# Side-chain changes in a minibinder against a bacterial DUF3892 protein

The starting design is a 66-residue minibinder that rests its first and third helices against a bacterial DUF3892 domain-containing protein.

Target sequence: MANERRVDCVITSGQTEAHQRILAIGGEYQGSRWQDTQQEAIANIETGRKSYYVKEPGGPRVEVVVGSRNGKKYLKTENDGEQPNNLLSLRECR

Starting binder sequence: GNSNEGLSESERMYNMAIMMFRAMRSAHERGERRREARRLRRALRRAGKTRYLPALERIVAVFAAQ

Predicted complex (target, then binder):
Amino acid sequence: MANERRVDCVITSGQTEAHQRILAIGGEYQGSRWQDTQQEAIANIETGRKSYYVKEPGGPRVEVVVGSRNGKKYLKTENDGEQPNNLLSLRECR
Amino acid sequence: GNSNEGLSESERMYNMAIMMFRAMRSAHERGERRREARRLRRALRRAGKTRYLPALERIVAVFAAQ
């Protein structure tokens, strides 16, 4: 059974390669803040342990998916091109 | 030479940031956030790796707000 997590923030690296832009994603679940690294989130998605989505107020729900570039996996959203732009548009985790 | 000598500074920065993030998250879970932040700052300074300090401070701020 998938555990759904709403992503509301991102921790970025400042790098420009798609697979290196996101260090971690974060959100709130059952009253507590969580943060998962990119690689943890990828593993969770691929094993079905968790799923992640972005949902801005009044906007569409957009699923977080695993992309690949030059054999390297990274997080993006289902409506992104190569770059994880929807995730990068979120506020920095605080 | 090694064909992987093309590891960019961005890759080195990313790998360090991931390692620091995991260290800080683990320390935060144990209630040792401040001690770990001090340890990491000292280690970076002693190794001459002060270029990673801005990234470390952003990570520390994430867990300080929790």
């Amino acid at each position: 059974m998938a555990n759904e997590r709403r992503v509301d923030c991102v921790i970025t690296s400042g790098q420009t390669e798609a697979h290196q832009r996101i260090l971690a994603i974060g959100g709130e679940y059952q009253g507590s803040r969580w943060q998962d690294t990119q690689q943890e989130a990828i593993a969770n998605i691929e094993t079905g342990r968790k799923s992640y989505y972005v949902k801005e107020p009044g906007g569409p729900r957009v699923e977080v998916v695993v992309g690949s570039r030059n054999g390297k996996k990274y997080l993006k959203t289902e409506n992104d091109g190569e770059q994880p732009n929807n995730l990068l548009s979120l506020r920095e985790c605080r | 030479g090694n064909s992987n000598e093309g590891l960019s500074e961005s890759e080195r920065m990313y790998n360090m940031a991931i390692m620091m993030f995991r260290a800080m998250r683990s320390a935060h879970e144990r209630g040792e956030r401040r001690r770990e932040a001090r340890r990491l700052r000292r280690a970076l300074r002693r190794a001459g790796k002060t270029r990673y300090l801005p990234a470390l401070e952003r990570i520390v701020a994430v867990f300080a707000a929790q």

Helix 1 supplies most of the interface. Its Tyr14 lies against target Ser13, Gln20, Ile22 and Leu23, and hydrogen bonds to target Gln38 and the Ile22 backbone. Binder Ala17 and Ile18 meet target Leu23, while binder Phe21 covers target Ile11, Ala24, Gln35 and Thr37. At either end, binder Ser10 hydrogen bonds to target Gln20 and binder Arg25 pairs with target Glu40. From helix 3, Val62 reaches target Ile11, Gln35 and Cys93.

All structures and effects on binding here are a model's predictions, presumably sensible but not measured. Each trial alters the best design so far, called the baseline.

## Trial 1: Glu36→Ala

Glu36→Ala is predicted to be advantageous and enters the baseline. Neither side chain at this helix 2 position keeps a contact with the target, so the interface does not explain the gain.

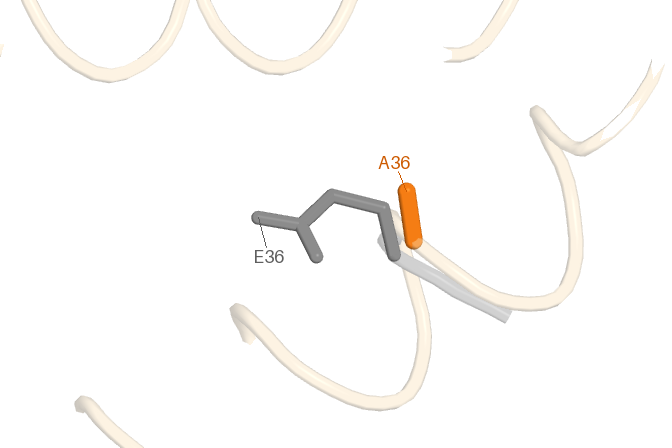
Glu36→Ala, with the old side chain gray and the new one orange; target residues, blue in close-ups, are too distant to appear here. Throughout, dashed lines are the polar contacts of just the one model drawn; the text follows the consensus of the predictions, so the two can differ.

## Trial 2: His28→Arg

His28→Arg is expected to reduce affinity and is dropped. Neither residue steadily touches the target from this site on helix 1. Binder Phe21 loses its contact with target Gln35, so the cost may be indirect.

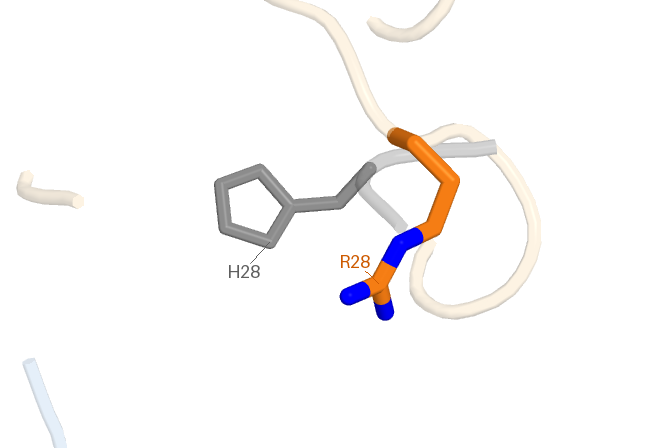
His28→Arg, with no target residue near enough to draw.

## Trial 3: Tyr14→Trp

Tyr14→Trp is predicted to weaken binding greatly, so tyrosine stays. Tryptophan covers the same target residues but loses the hydrogen bonds to target Gln38 and the Ile22 backbone. Added packing, of binder Met13 against target Gln15 and binder Ile59 against target Leu23, does not compensate. The site probably needs the tyrosine hydroxyl as well as a ring.

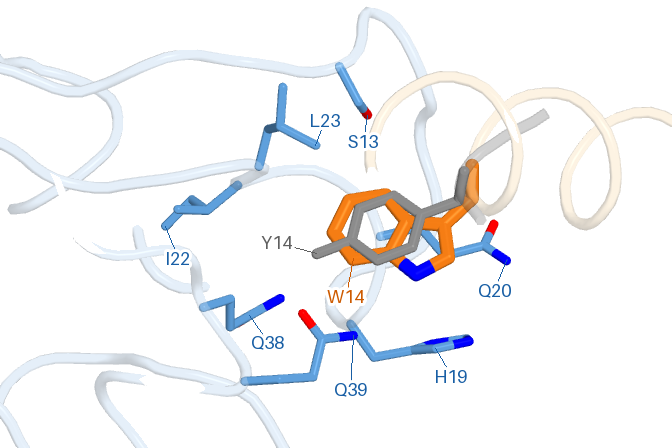
Tyr14→Trp among target Ser13, Gln20, Ile22, Leu23 and Gln38.

## Trial 4: Arg25→Lys

Arg25→Lys is inferior by the score and is not kept. Lysine preserves the hydrogen bond to the target Gln35 backbone and the salt bridge to target Glu40, and adds a bridge to target Asp36. However, binder Arg22 loses its own bridge to Glu40. Arginine's longer, broader side chain may let both binder residues share this acidic patch.

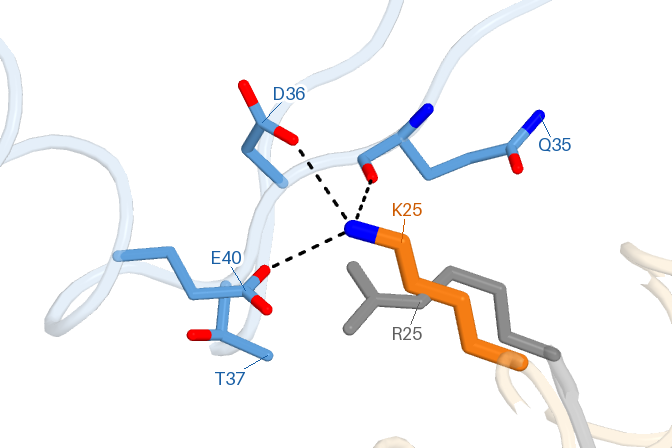
Arg25→Lys beside target Gln35, Asp36, Thr37 and Glu40.

## Trial 5: Ile18→Met/Val62→Ile

Together, Ile18→Met/Val62→Ile are expected to enhance affinity, and both are carried forward. Met18 lies against target Leu23 and Thr37, as isoleucine does in the baseline. Binder Ile62 keeps target Ile11 and trades Cys93 for Glu92. Elsewhere, binder Met13 gains contact with target Gln15, while binder Ala65 leaves target Arg94 and binder Gln66 loses its hydrogen bond to target Gln35. Flexible methionine or the larger isoleucine may fit the surface better, but neither can be credited alone.

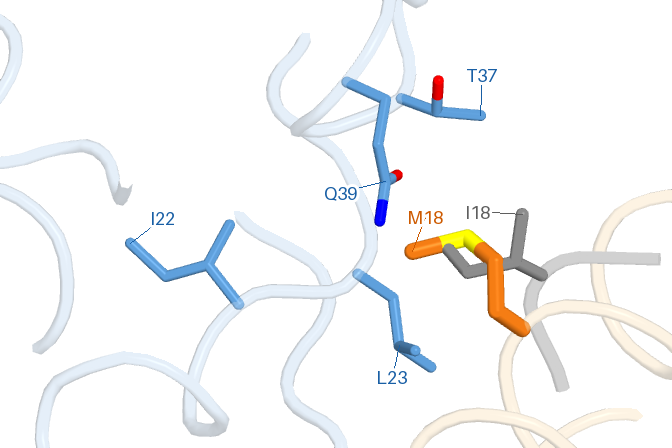
Ile18→Met with target Ile22, Leu23, Thr37 and Gln39.

## Trial 6: Ala17→Asn/Phe21→Trp

With Ala17→Asn/Phe21→Trp the design is far less likely to bind, by the model, and the baseline stands. Originally, Ala17 touches target Leu23, and Phe21 covers target Ile11, Ala24 and Thr37. The variant cannot be placed reliably on the target. Both replacements are larger, and either could crowd this close-fitting, largely nonpolar patch.

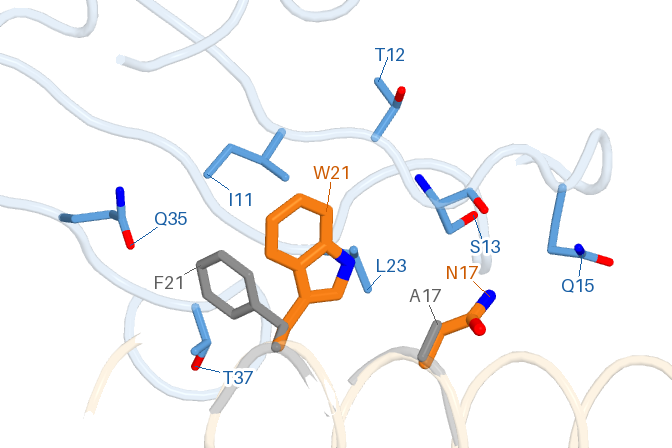
Ala17→Asn/Phe21→Trp overlaid on the baseline pose, near target Ile11, Leu23, Gln35 and Thr37.

## Trial 7: Tyr14→Arg

Tyr14→Arg is predicted to be severely damaging and is discarded. The model finds no convincing arrangement for the complex. Arginine can donate hydrogen bonds, but presumably cannot mimic a rigid ring that packs against target Leu23 while holding a hydroxyl near target Ile22 and Gln38.

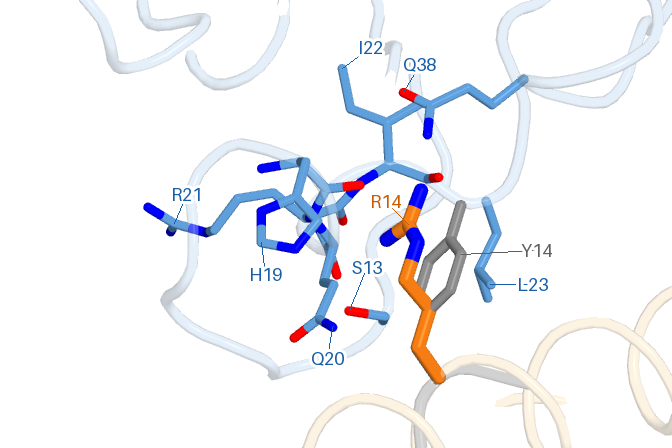
Tyr14→Arg overlaid on the baseline pose, among target Ser13, Gln20, Ile22, Leu23 and Gln38.

## Trial 8: Arg58→His

Arg58→His is expected to reduce affinity sharply, so arginine remains. From helix 3, Arg58 hydrogen bonds to the target Thr12 backbone and forms a salt bridge with target Glu92. Histidine keeps the backbone bond and touches target Gly14, but offers Glu92 only a hydrogen bond.

Contacts along helix 1 change too. Binder Ser10 loses target Gln20, and binder Tyr14 leaves target Ser13 and Gln20 while gaining Arg21. The shorter side chain may shift the whole binder, disturbing contacts well beyond its own.

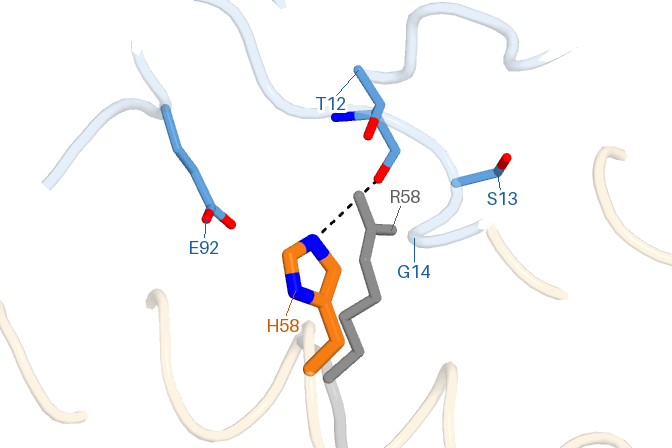
Arg58→His beside target Thr12, Ser13, Gly14 and Glu92.

## Trial 9: Glu11→Asp/Arg58→Ile

Glu11→Asp/Arg58→Ile is far inferior by the score, and neither change is adopted. No dependable binding position emerges. In the baseline, binder Glu11 forms a salt bridge with target Lys72, which the shorter aspartate may struggle to reach. Isoleucine cannot make arginine's polar bonds to target Thr12 and Glu92. Either loss could contribute.

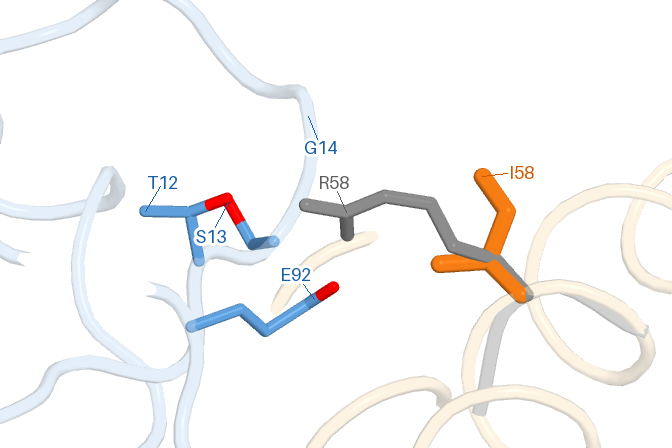
Arg58→Ile overlaid on the baseline pose, near target Thr12, Ser13, Gly14 and Glu92.

## Trial 10: Phe21→Tyr

Phe21→Tyr is predicted to strengthen binding and joins the baseline. The ring still covers target Ile11, Ala24 and Thr37, and the residue now hydrogen bonds to target Gln35. The gain plausibly comes from a hydroxyl that finds a polar partner without sacrificing any packing.

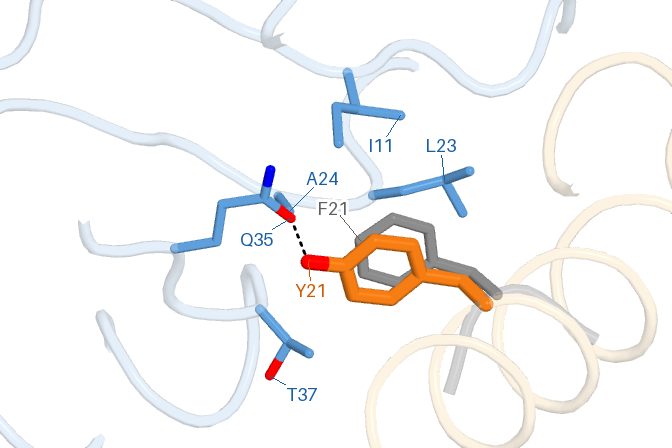
Phe21→Tyr with target Ile11, Leu23, Ala24, Gln35 and Thr37.

## Trial 11: Tyr21→Phe/Ile62→Val

Tyr21→Phe/Ile62→Val makes the design less likely to bind, by the model, so Tyr21 and Ile62 stay. Phenylalanine gives up the bond to target Gln35, valine loses contact with target Glu92, and binder Gln66 loses its bond to the target Arg94 backbone. This agrees with trial 10, although the share due to valine is unknown.

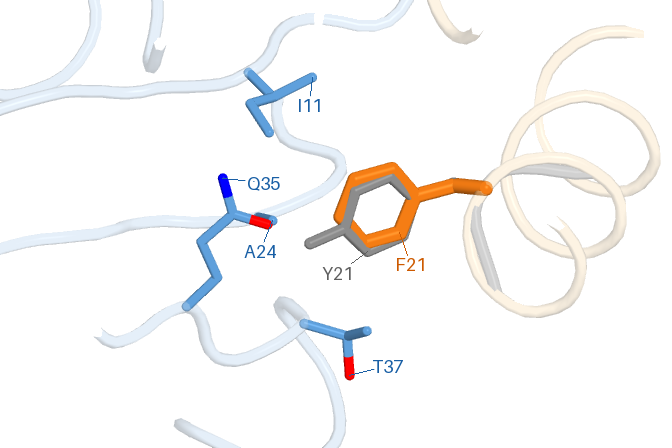
Tyr21→Phe against target Ile11, Ala24, Gln35 and Thr37.

## Trial 12: Arg25→Val/Gln66→Tyr

Arg25→Val/Gln66→Tyr is predicted to be highly damaging and is set aside. The model cannot settle the variant on the target. Valine lacks the reach and charge that link binder Arg25 to target Gln35 and Glu40, and a bulky terminal tyrosine may not fit against target Arg94 as glutamine does. The two effects cannot be separated.

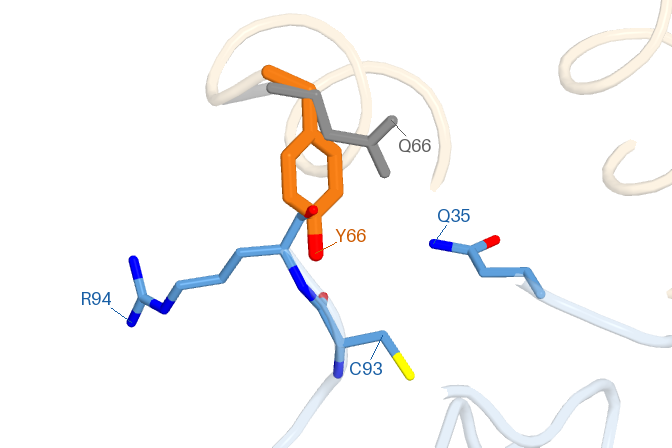
Gln66→Tyr overlaid on the baseline pose, near target Gln35, Cys93 and Arg94.

## Trial 13: Ser10→Gly/Phe63→Ala

Ser10→Gly/Phe63→Ala is expected to reduce affinity greatly, leaving the baseline unchanged. Glycine loses serine's hydrogen bond to target Gln20 and may loosen helix 1. Binder Phe63 only grazes target Gln35, and alanine makes no lasting target contact, so any cost there might lie in the binder's own packing. A new contact between binder Ala65 and target Arg94 does not make up the loss.

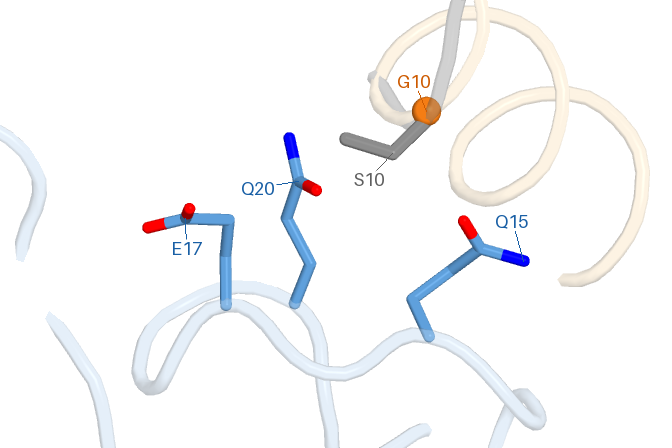
Ser10→Gly beside target Gln15, Glu17 and Gln20.

## Trial 14: Met18→Thr

Met18→Thr is predicted to weaken binding substantially, and methionine is retained. Where methionine lies against target Leu23 and Thr37, threonine only brushes Leu23 and Gln39. Since isoleucine also packs here, the position appears to need a nonpolar side chain larger than threonine.

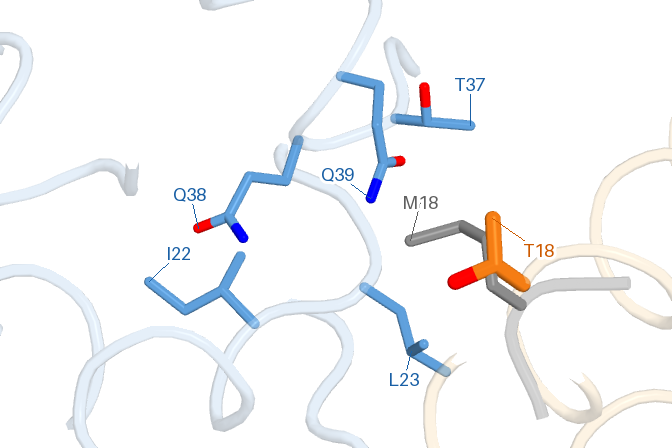
Met18→Thr with target Ile22, Leu23, Thr37, Gln38 and Gln39.

## Trial 15: Arg25→Tyr/Ile62→Val

By the score, Arg25→Tyr/Ile62→Val is greatly inferior, and it is dropped. Tyrosine rests against target Gln35 but loses the bond to its backbone and the salt bridge to target Glu40. Valine loses target Ile11, and binder Arg58 no longer pairs with target Glu92. The milder result of trial 11, which shares the valine, suggests a role for position 25 without isolating it.

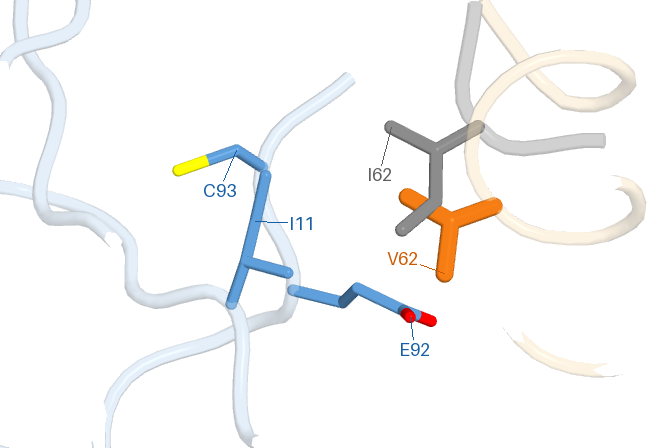
Ile62→Val near target Ile11, Glu92 and Cys93.

## Trial 16: Glu32→Thr

Glu32→Thr is predicted to be tolerated, with no clear gain, so the baseline keeps glutamate. Neither residue engages the target from this helix 2 site. Binder Arg58 loses its bridge to target Glu92, and binder Gln66 its bond to target Arg94, at no evident cost. Those links alone therefore seem unlikely to explain the earlier losses.

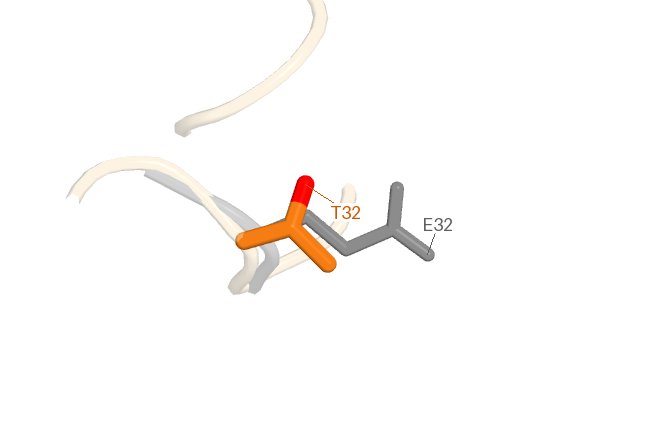
Glu32→Thr, with no target residue within drawing distance.

## Trial 17: Tyr21→Ile

Tyr21→Ile leaves the design much less likely to bind, by the model, and is not adopted. The variant has no trustworthy placement. Isoleucine is hydrophobic, but its short, branched shape probably cannot span target Ile11, Ala24 and Thr37 as a flat ring does, and it has no hydroxyl for target Gln35.

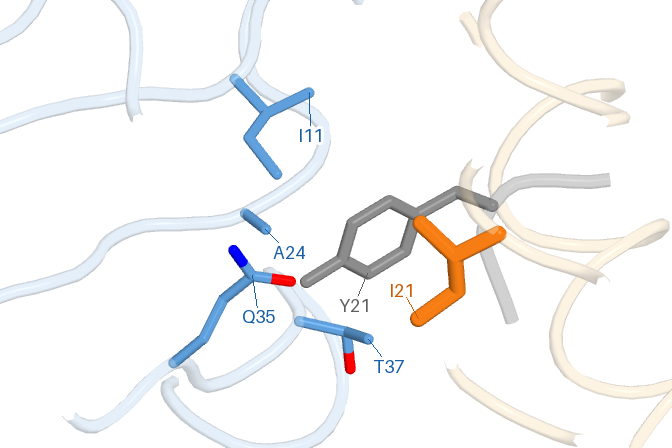
Tyr21→Ile overlaid on the baseline pose, against target Ile11, Ala24, Gln35 and Thr37.

## The resulting design and what the target favors

The best design carries Ile18→Met/Phe21→Tyr/Glu36→Ala/Val62→Ile. It is far superior to the start by the score, and its interface is predicted with confidence.

Final binder sequence: GNSNEGLSESERMYNMAMMMYRAMRSAHERGERRRAARRLRRALRRAGKTRYLPALERIVAIFAAQ

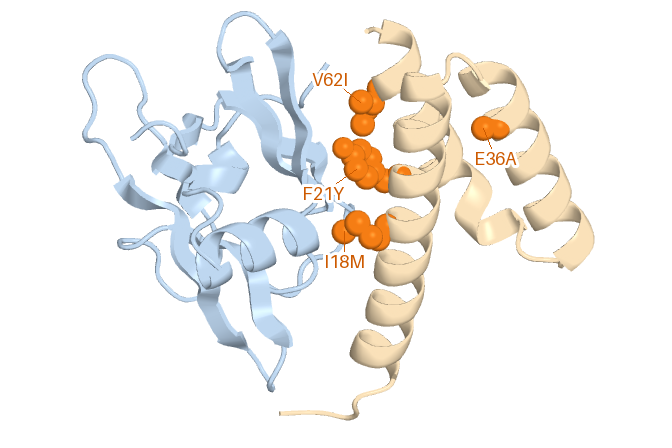
The final complex, with the target pale blue, the binder pale orange and the changed side chains as orange spheres.

The predictions favor an interface built around two tyrosines on binder helix 1, each combining packing with hydrogen bonding. Position 14 accepts neither tryptophan nor arginine, and position 21 prefers tyrosine to phenylalanine and strongly disfavors isoleucine. Between them, position 18 suits a sizeable nonpolar residue over target Leu23 and Thr37, with methionine favored in company with binder Ile62.

Around this center, the model prefers arginine at binder positions 25 and 58, where it reaches both the target backbone and an acidic side chain. Shorter replacements are best avoided, even lysine at 25. Keeping binder Ser10, Glu11, the small Ala17, Phe63 and Gln66 is prudent, although each is changed only as part of a pair.